Shaping an antibody interface against an MmyB-like ligand-binding domain protein

The target is an Enterobacterales protein containing an MmyB-like transcription regulator ligand-binding domain, and its sequence may represent a single domain: MVDVLDPHPAFVRRANMDIVYWNPAAQSLIVDWAALPPADRNSLKLMFISEAYQQRIHGWEEAARHTLSAFRASYAASNQAQEFEVVIEDLLARSAGFRTLWNYHDVGKIGAGNKTLIDVEGRMQTYTFTSLQIEQAPGMHLIFYLAH

The starting binder is an antibody Fv: VH: DVQLQESGPSLVKPSQTLSLTCSVTGDSVTDGNWSWIRKFPGNRLEYMGFVSFLGKAYYNPSLKSRISITRDTSKNQYYLDLNSVTTEDTATYYCANIDRGYWGQGTLVTVSA VL: DIVLTQSPATLSVTPGNSVSLSCRASQSVRNGVHWYQQKSHESPRLLIKYASELMSGIPSRFSGSGSGTDFTLSINSVETEDFGMYFCQQVNYDPVTFGGGTKLEIK

Computed backbone of the complex, before any changes:
């Protein structure tokens, strides 16, 4: 499924935002996940740990709050709290920014949003991203980006 | 209304363990991150570490083998243990939740023979 | 560790005048600077979060600005209750670090 969405960036992640699979467009736009340690292949960790990725996001703080809000909503809804707490504990150890922002926002709704990224040539492009639950793989979400 | 209050000895001998208690009222130690910070003579502040809302402690690497931060959720308290103190550990010790801007009044601990 | 350098170390001012206090980081901390006031025998009091967000209950004569490495706390028309120590804190990188402080005193 993810490969048929190419050239639209798309990836599959767990509810705790661990990345399971990605297409070439997502690798080019977001990050080369294969080059990251497997434990770091996580959307929330990318947002708070990767300085290179942070510099590519226009309005990083707003994007970080939105990602954190979505993570909180999934954590609150989950009966598998341990999978979320492993991610939280790692971020508490590694990111002062995560510790501070964790206490800043209430739980928000998940679904769709916008993100503006800066490409390798310095151009800004805004994407709408959408999260879809995969019926045949409960607990997995398909994330894809559509350029404006 | 949130209040943090440090308690413990004001004098500790070199090589002993410095032990302090923070009593929290108006908020729960199971909610948020609860820190220890010290201010040396000359006004230099050092962040020592914290215990998280999940109960795990995290420490400044400069103190790593000497420090322990724990909590007691039934008493709504958290604690600092600093091992093998020297006169260089003389400071005013604060408990704090820096993410929410809460600080105790501080307690001066002098390390002297 | 990210070093925060505050200047001046001491600032003497006549009440009614305005002042600016500087905090410079050894590398970019984006907007991740908080400002505290500490009067003699009191707990530190958080004034400004994230460079410019004024905390509830703090007088509007206080404001903050800056990003990256250079940050400023401004006090418009200093009042007698404003004298004391001011320090900055960076909150984006471990370990969390503090500036050395600026003492604001009566001229």
């Amino acid at each position: 499924m993810v490969d048929v969405l190419d050239p639209h960036p798309a990836f599959v992640r767990r509810a705790n935002m661990d990345i399971v699979y990605w297409n070439p467009a997502a690798q080019s736009l977001i990050v080369d996940w294969a080059a990251l340690p497997p434990a770091d292949r996580n959307s929330l960790k990318l947002m708070f740990i990767s300085e290179a990725y942070q510099q590519r996001i226009h309005g990083w703080e707003e994007a970080a709050r939105h990602t954190l809000s979505a993570f909180r909503a999934s954590y609150a809804a989950s009966n598998q709290a341990q999978e979320f707490e492993v991610v939280i504990e790692d971020l508490l150890a590694r990111s002062a920014g995560f510790r501070t922002l964790w206490n800043y926002h209430d739980v928000g709704k998940i679904g769709a949003g916008n993100k503006t990224l800066i490409d390798v040539e310095g151009r800004m492009q805004t994407y709408t991203f959408t999260s879809l639950q995969i019926e045949q793989a409960p607990g997995m979400h398909l994330i894809f980006y559509l350029a404006h | 209304d949130v209040q943090l209050q440090e308690s413990g000895p004001s004098l500790v001998k070199p090589s002993q363990t410095l032990s302090l208690t923070c009593s929290v009222t108006g908020d729960s130690v199971t909610d948020g991150n609860w820190s220890w910070i010290r201010k040396f003579p000359g006004n230099r502040l050092e962040y020592m570490g914290f215990v998280s809302f999940l109960g795990k402690a995290y420490y400044n690497p400069s103190l790593k083998s000497r420090i322990s931060i724990t909590r007691d959720t039934s008493k709504n308290q958290y604690y600092l243990d600093l091992n093998s103190v020297t006169t260089e550990d003389t400071a005013t010790y604060y408990c704090a939740n820096i993410d929410r801007g809460y600080w105790g009044q501080g307690t001066l601990v002098t390390v002297s023979a | 560790d990210i070093v925060l350098t505050q200047s001046p170390a001491t600032l003497s001012v006549t009440p009614g005048n305005s002042v600016s206090l500087s905090c410079r980081a050894s590398q970019s901390v984006r907007n991740g600077v908080h400002w505290y006031q500490q009067k003699s025998h009191e707990s530190p009091r958080l004034l400004i979060k994230y460079a410019s967000e004024l905390m509830s209950g703090i007088p509007s004569r206080f404001s903050g600005s800056g990003s990256g490495t250079d940050f400023t706390l401004s006090i418009n028309s200093v009042e007698t209750e404003d004298f004391g120590m001011y320090f900055c804190q960076q909150v984006n990188y471990d370990p969390v670090t503090f500036g050395g402080g600026t003492k604001l005193e009566i001229k």

The site is almost entirely helical. It centres on the target stretch from Glu85 to Tyr104, with Glu51, Gln54, Trp60 and Glu61 alongside, facing the light chain. Numbering is sequential along each chain. Nothing here is measured in a laboratory: structures and outcomes are all computed predictions. Each mutant is made from the running best and compared with it, and its edits are kept only if computed binding goes up.

The first mutant has glutamine in place of light-chain Asn92, which grazes target Ala96 and Gly97. Computed binding is essentially unchanged. The longer amide also reaches target Gln54, but its contacts all remain faint.

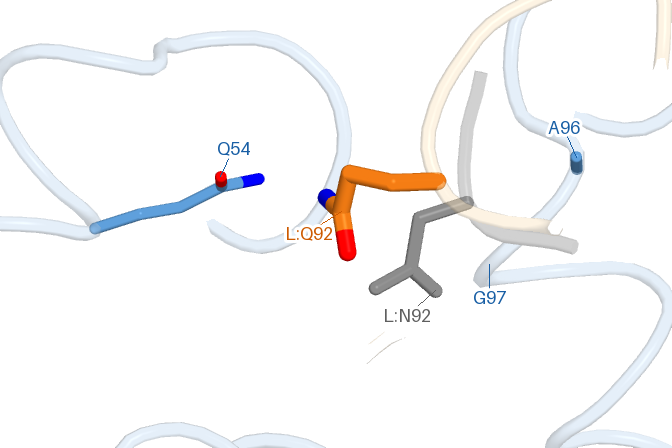
Glutamine in place of light-chain Asn92 near target Gln54, Ala96 and Gly97, with the old side chain gray, the new one orange and target residues blue. The close-ups each come from a single predicted structure, whose polar contacts are dashed; the text counts only contacts that most of the models share.

Next comes asparagine in place of light-chain Asp94, which forms a salt bridge with target Arg99. Computed binding goes up, making this the running best. The asparagine hydrogen-bonds to the backbone of target Ala93 and rests against Ala96, while heavy-chain Asp99 takes over the salt bridge. An amide can donate a hydrogen bond to a backbone carbonyl, as a carboxylate cannot, which may explain the gain.

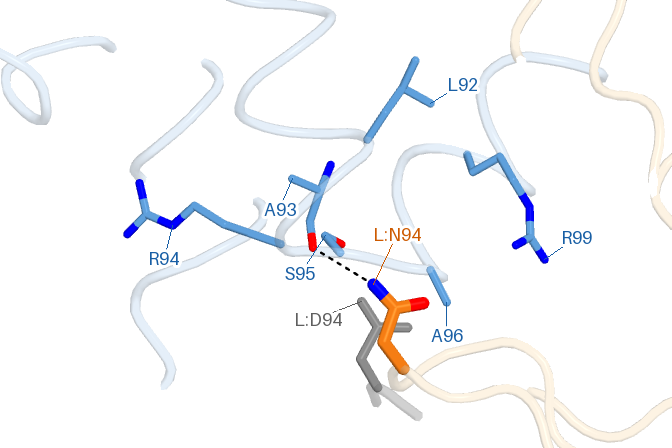
Asparagine in place of light-chain Asp94, with target Leu92 through Ala96 and Arg99.

A double mutant puts serine in place of light-chain Arg30 and aspartate in place of light-chain Tyr93. The arginine hydrogen-bonds to target Gln54 and lies against Trp60, while the tyrosine skims target Glu51 and Ala96. Computed binding goes down. Both new residues make only marginal contact. Losing the arginine's reach or adding an acid near target Glu51 could be responsible.

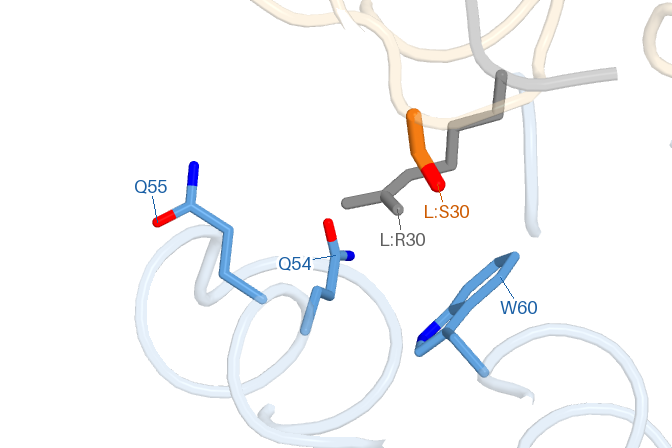
Serine in place of light-chain Arg30, with target Gln54, Gln55 and Trp60.

Tryptophan in place of heavy-chain Phe50 enlarges a ring that sits against target Arg99. Computed binding drops sharply. The tryptophan meets the same arginine, so the contacts do not explain the loss, though the larger ring may fit poorly.

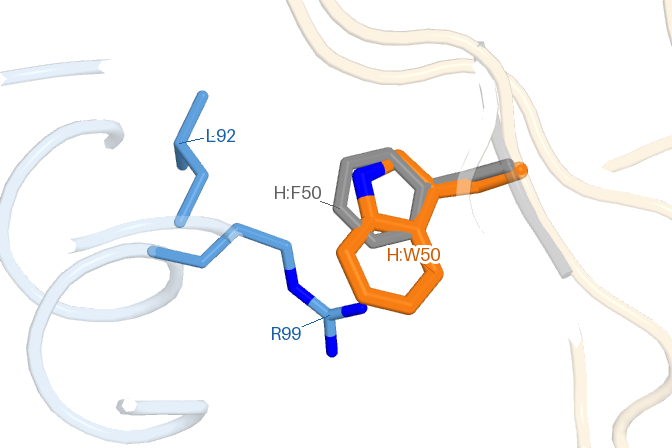
Tryptophan in place of heavy-chain Phe50, with target Leu92 and Arg99.

Leucine in place of light-chain Tyr50 removes a ring that contacts target Thr100 and Tyr104. Computed binding rises, and the edit joins the running best. Leucine keeps only the Tyr104 contact, and light-chain Arg30 now also leans on target Gln54. The smaller side chain may let the light chain settle more comfortably.

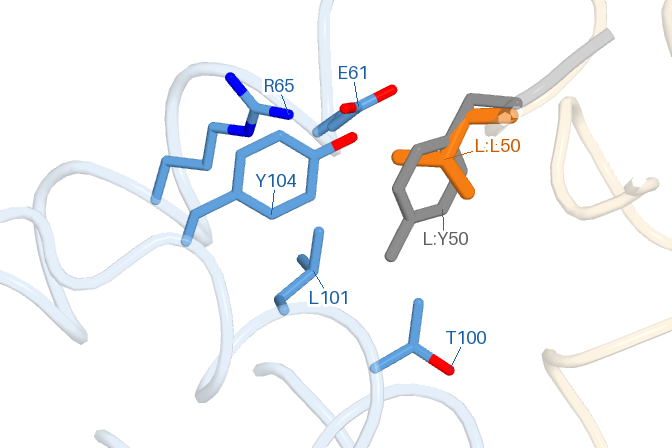
Leucine in place of light-chain Tyr50, with target Glu61, Arg65, Thr100, Leu101 and Tyr104.

The following mutant combines glutamate in place of heavy-chain Asn33, which touches target Arg99, with phenylalanine in place of light-chain Gly32, which has no consistent contact. Computed binding goes up, and both edits are carried forward. The glutamate hydrogen-bonds to target Asn103, and the ring nestles among target Trp60, Gly97, Thr100 and Leu101. Heavy-chain Ser35 and Ile98 also engage target Arg99. Covering a largely nonpolar patch and adding an acid near an arginine could both help, but their shares cannot be separated here.

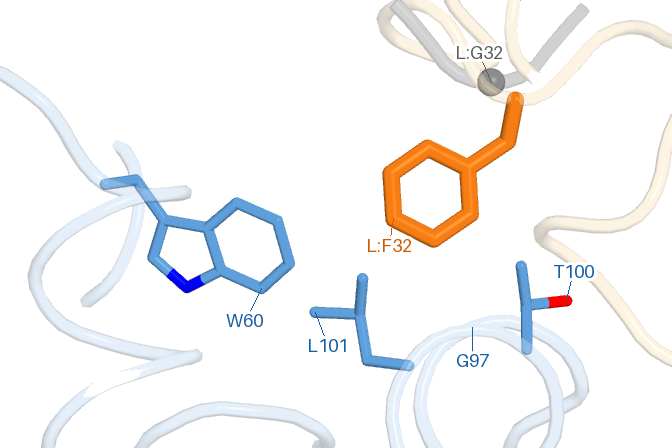
Phenylalanine in place of light-chain Gly32, with target Trp60, Gly97, Thr100 and Leu101.

Lysine in place of heavy-chain Ser52 comes with tyrosine in place of light-chain Asn94. The serine just brushes target Leu92, while the asparagine by now bonds to the backbone of both Leu92 and Ala93. Computed binding falls steeply. The lysine reaches target Leu92 and Asn103, and the tyrosine spreads from target Ala93 to Ala96 and onto Arg99, but the Ala93 hydrogen bond is gone. The added bulk may disturb the fit, although neither edit is isolated.

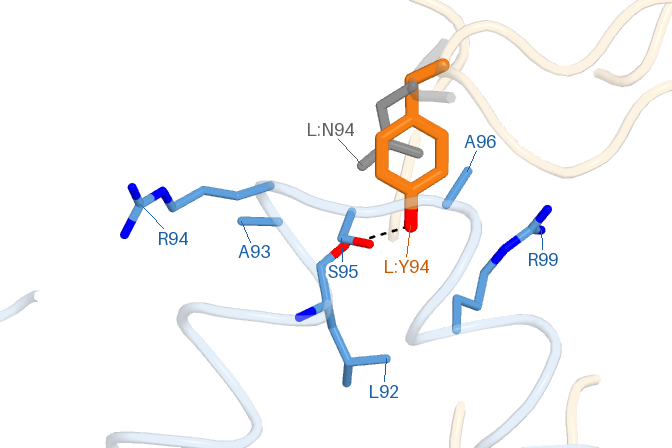
Tyrosine in place of light-chain Asn94, with target Leu92 through Ala96 and Arg99.

Glutamate in place of heavy-chain Asp99 lengthens the acid that pairs with target Arg99 and touches Asn103. Computed binding holds steady. The salt bridge and packing both survive, suggesting that either length serves.

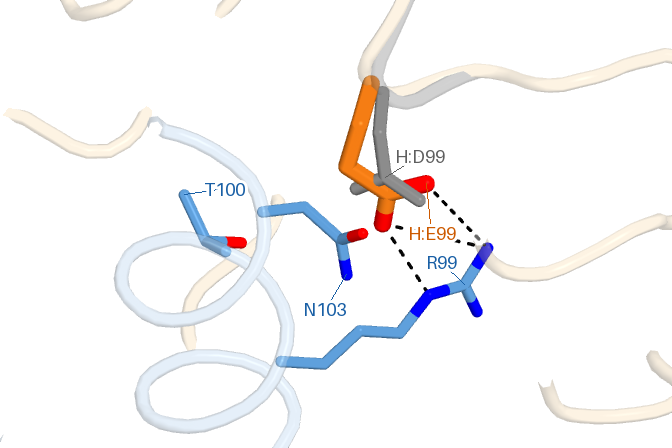
Glutamate in place of heavy-chain Asp99, with target Arg99, Thr100 and Asn103.

Another mutant has serine in place of heavy-chain Tyr58 and leucine in place of light-chain Arg30. The tyrosine covers target Leu92 and Ala93 and bonds to the Glu89 backbone, and the arginine engages target Gln54 and Trp60. Computed binding declines. Serine scarcely reaches target Ala93, and leucine keeps the Trp60 contact without the Gln54 bond. Either loss could account for the result.

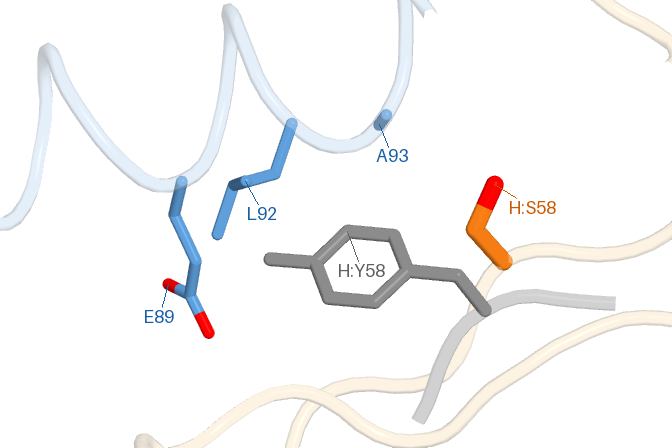
Serine in place of heavy-chain Tyr58, with target Glu89, Leu92 and Ala93.

Phenylalanine in place of light-chain Tyr93 removes the hydroxyl from a residue that now hydrogen-bonds to target Glu51. There is no real change in computed binding. The ring is left with a glancing contact at target Ala96, so the bond appears dispensable.

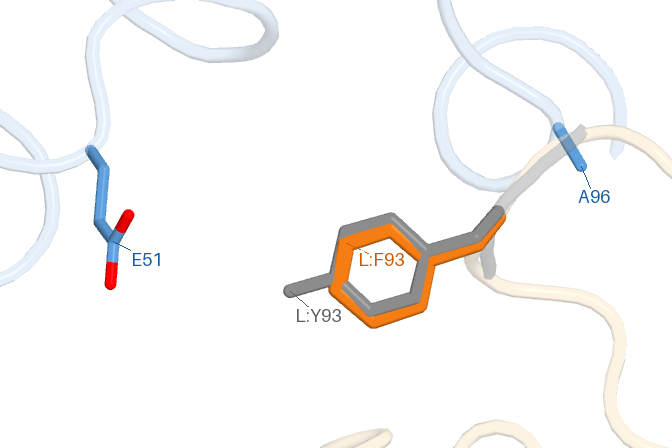
Phenylalanine in place of light-chain Tyr93, with target Glu51 and Ala96.

Two light-chain neighbours change together, with leucine in place of Val91 and tyrosine in place of Asn92. Both original residues bond through their backbones to target Gly97, and the valine also bonds to and rests on target Thr100. Computed binding stays level. The backbone bonds persist, and the tyrosine adds contacts with target Gln54, Trp60 and Ala96, while the Thr100 packing and some heavy-chain contacts disappear. Gains and losses may cancel.

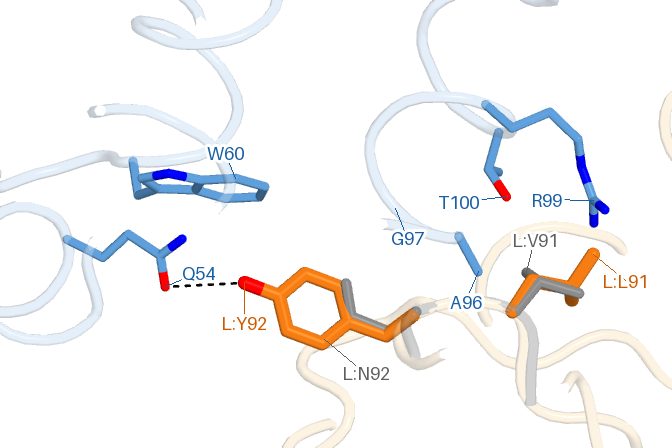
Leucine and tyrosine in place of light-chain Val91 and Asn92, with target Gln54, Trp60, Ala96, Gly97 and Thr100.

Leucine in place of heavy-chain Ile98 reshapes a side chain lying against target Arg99. Computed binding hardly moves. The leucine makes no lasting contact, and the salt bridge to that arginine passes from heavy-chain Asp99 to heavy-chain Glu33, which may compensate.

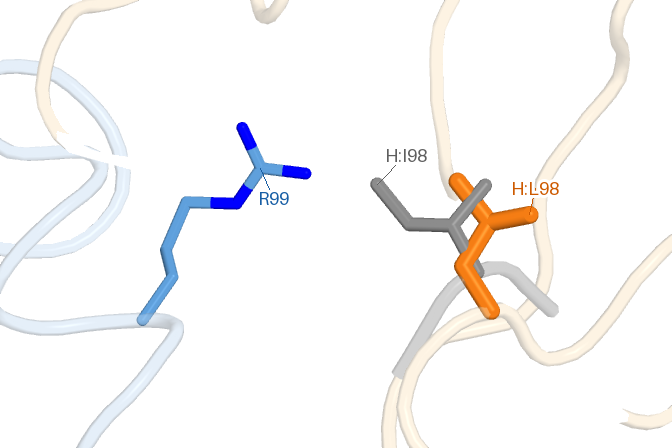
Leucine in place of heavy-chain Ile98, with target Arg99.

A heavy-chain pair follows, isoleucine in place of Leu54 and tyrosine in place of Lys56. The leucine contacts target Glu85, Ile88 and Glu89, and the lysine also meets Glu89. Computed binding is about the same. Isoleucine keeps the leucine's partners and tyrosine extends to target Leu92 and Ala93, but hydrogen bonds lost elsewhere may offset the extra packing.

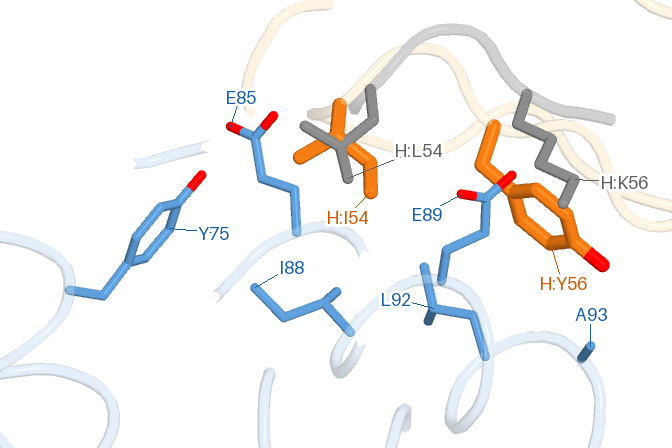
Isoleucine and tyrosine in place of heavy-chain Leu54 and Lys56, with target Glu85, Ile88, Glu89, Leu92 and Ala93.

Phenylalanine in place of heavy-chain Tyr58 alters the residue bonded to the backbone of target Glu89. This leaves computed binding much as it was. The bond is lost but the ring still covers target Leu92 and Ala93, so any contribution from this position probably comes from packing.

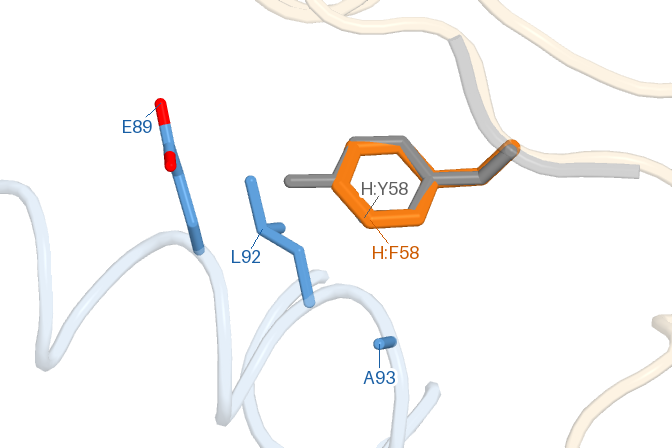
Phenylalanine in place of heavy-chain Tyr58, with target Glu89, Leu92 and Ala93.

Lysine in place of heavy-chain Glu33 reverses the charge of a residue hydrogen-bonded to target Asn103. Computed binding goes down by a wide margin. The lysine still contacts Asn103, but heavy-chain Ser35 and Tyr47 lose their bonds to target Arg99. Those bonds also vanish without penalty in the Leu54 and Lys56 mutant, so repulsion between the lysine and the target arginine is the likelier cause.

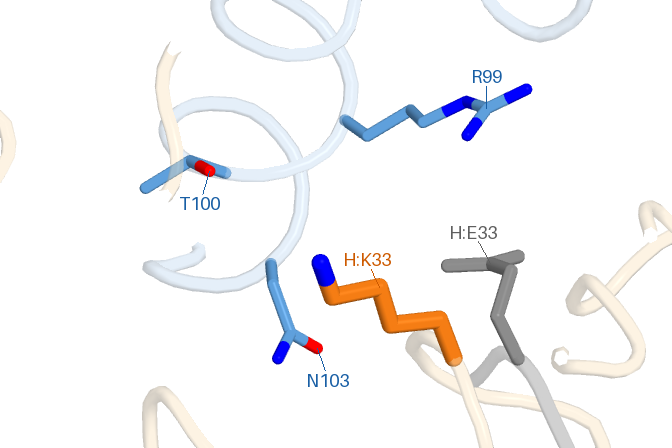
Lysine in place of heavy-chain Glu33, with target Arg99, Thr100 and Asn103.

Proline in place of light-chain Arg30 is paired with leucine in place of light-chain Asn94. The arginine holds target Gln54 and Trp60, and the asparagine bonds to the target backbone at Leu92 and Ala93. A large fall in computed binding follows. Proline only grazes target Trp60, and leucine lies along target Ala93 to Ala96 without hydrogen bonds. The missing polar contacts at either position, or proline's constraint on the loop, could be the reason.

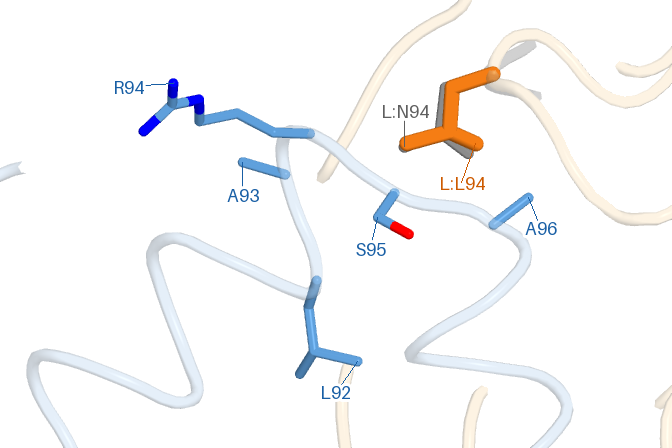
Leucine in place of light-chain Asn94, with target Leu92 through Ala96.

Leucine in place of light-chain Phe32 trims the side chain set among target Trp60, Gly97, Thr100 and Leu101. Computed binding shows little difference. Leucine touches the latter three only lightly, so the ring's close packing seems unnecessary, and the earlier joint gain cannot simply be credited to it.

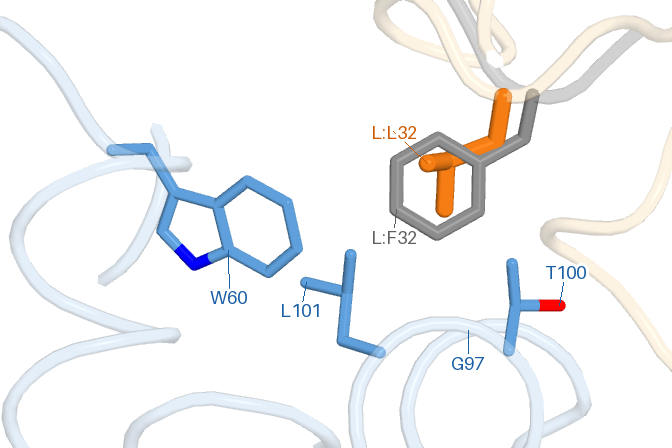
Leucine in place of light-chain Phe32, with target Trp60, Gly97, Thr100 and Leu101.

The best design overall carries heavy-chain Glu33 and light-chain Phe32, Leu50 and Asn94. Its computed binding is far above that of the start, and its interface is predicted with confidence. Its sequence is: VH: DVQLQESGPSLVKPSQTLSLTCSVTGDSVTDGEWSWIRKFPGNRLEYMGFVSFLGKAYYNPSLKSRISITRDTSKNQYYLDLNSVTTEDTATYYCANIDRGYWGQGTLVTVSA VL: DIVLTQSPATLSVTPGNSVSLSCRASQSVRNFVHWYQQKSHESPRLLIKLASELMSGIPSRFSGSGSGTDFTLSINSVETEDFGMYFCQQVNYNPVTFGGGTKLEIK

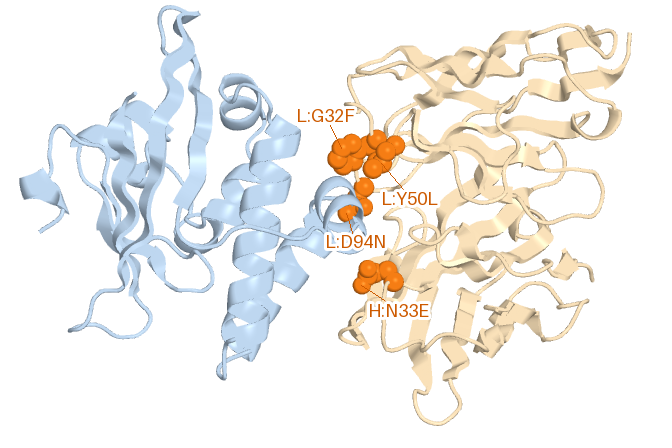
The final complex, with the target pale blue, the binder pale orange and side chains that differ from the start as orange spheres.

The predictions favor a binder that meets target Arg99 and Asn103 with acids: glutamate at heavy-chain 33, and aspartate or glutamate at heavy-chain 99, with phenylalanine beside the arginine at heavy-chain 50. They also favor a small amide at light-chain 94 to bond to the target backbone at Leu92 and Ala93, and leucine over tyrosine at light-chain 50, against target Tyr104. Support for arginine at light-chain 30, a hydrophobic side chain at light-chain 32 and an aromatic ring at heavy-chain 58 is less direct, because it rests on paired edits.

Light-chain 91 and 92 bond to the target through their backbones and tolerate the larger side chains tried, and the hydroxyl of either light-chain Tyr93 or heavy-chain Tyr58 can be spared. The predictions most clearly disfavor lysine at heavy-chain 33 and tryptophan at heavy-chain 50. With the caution due to double mutants, they also argue against bulky replacements for light-chain Asn94, even when these touch more of the target.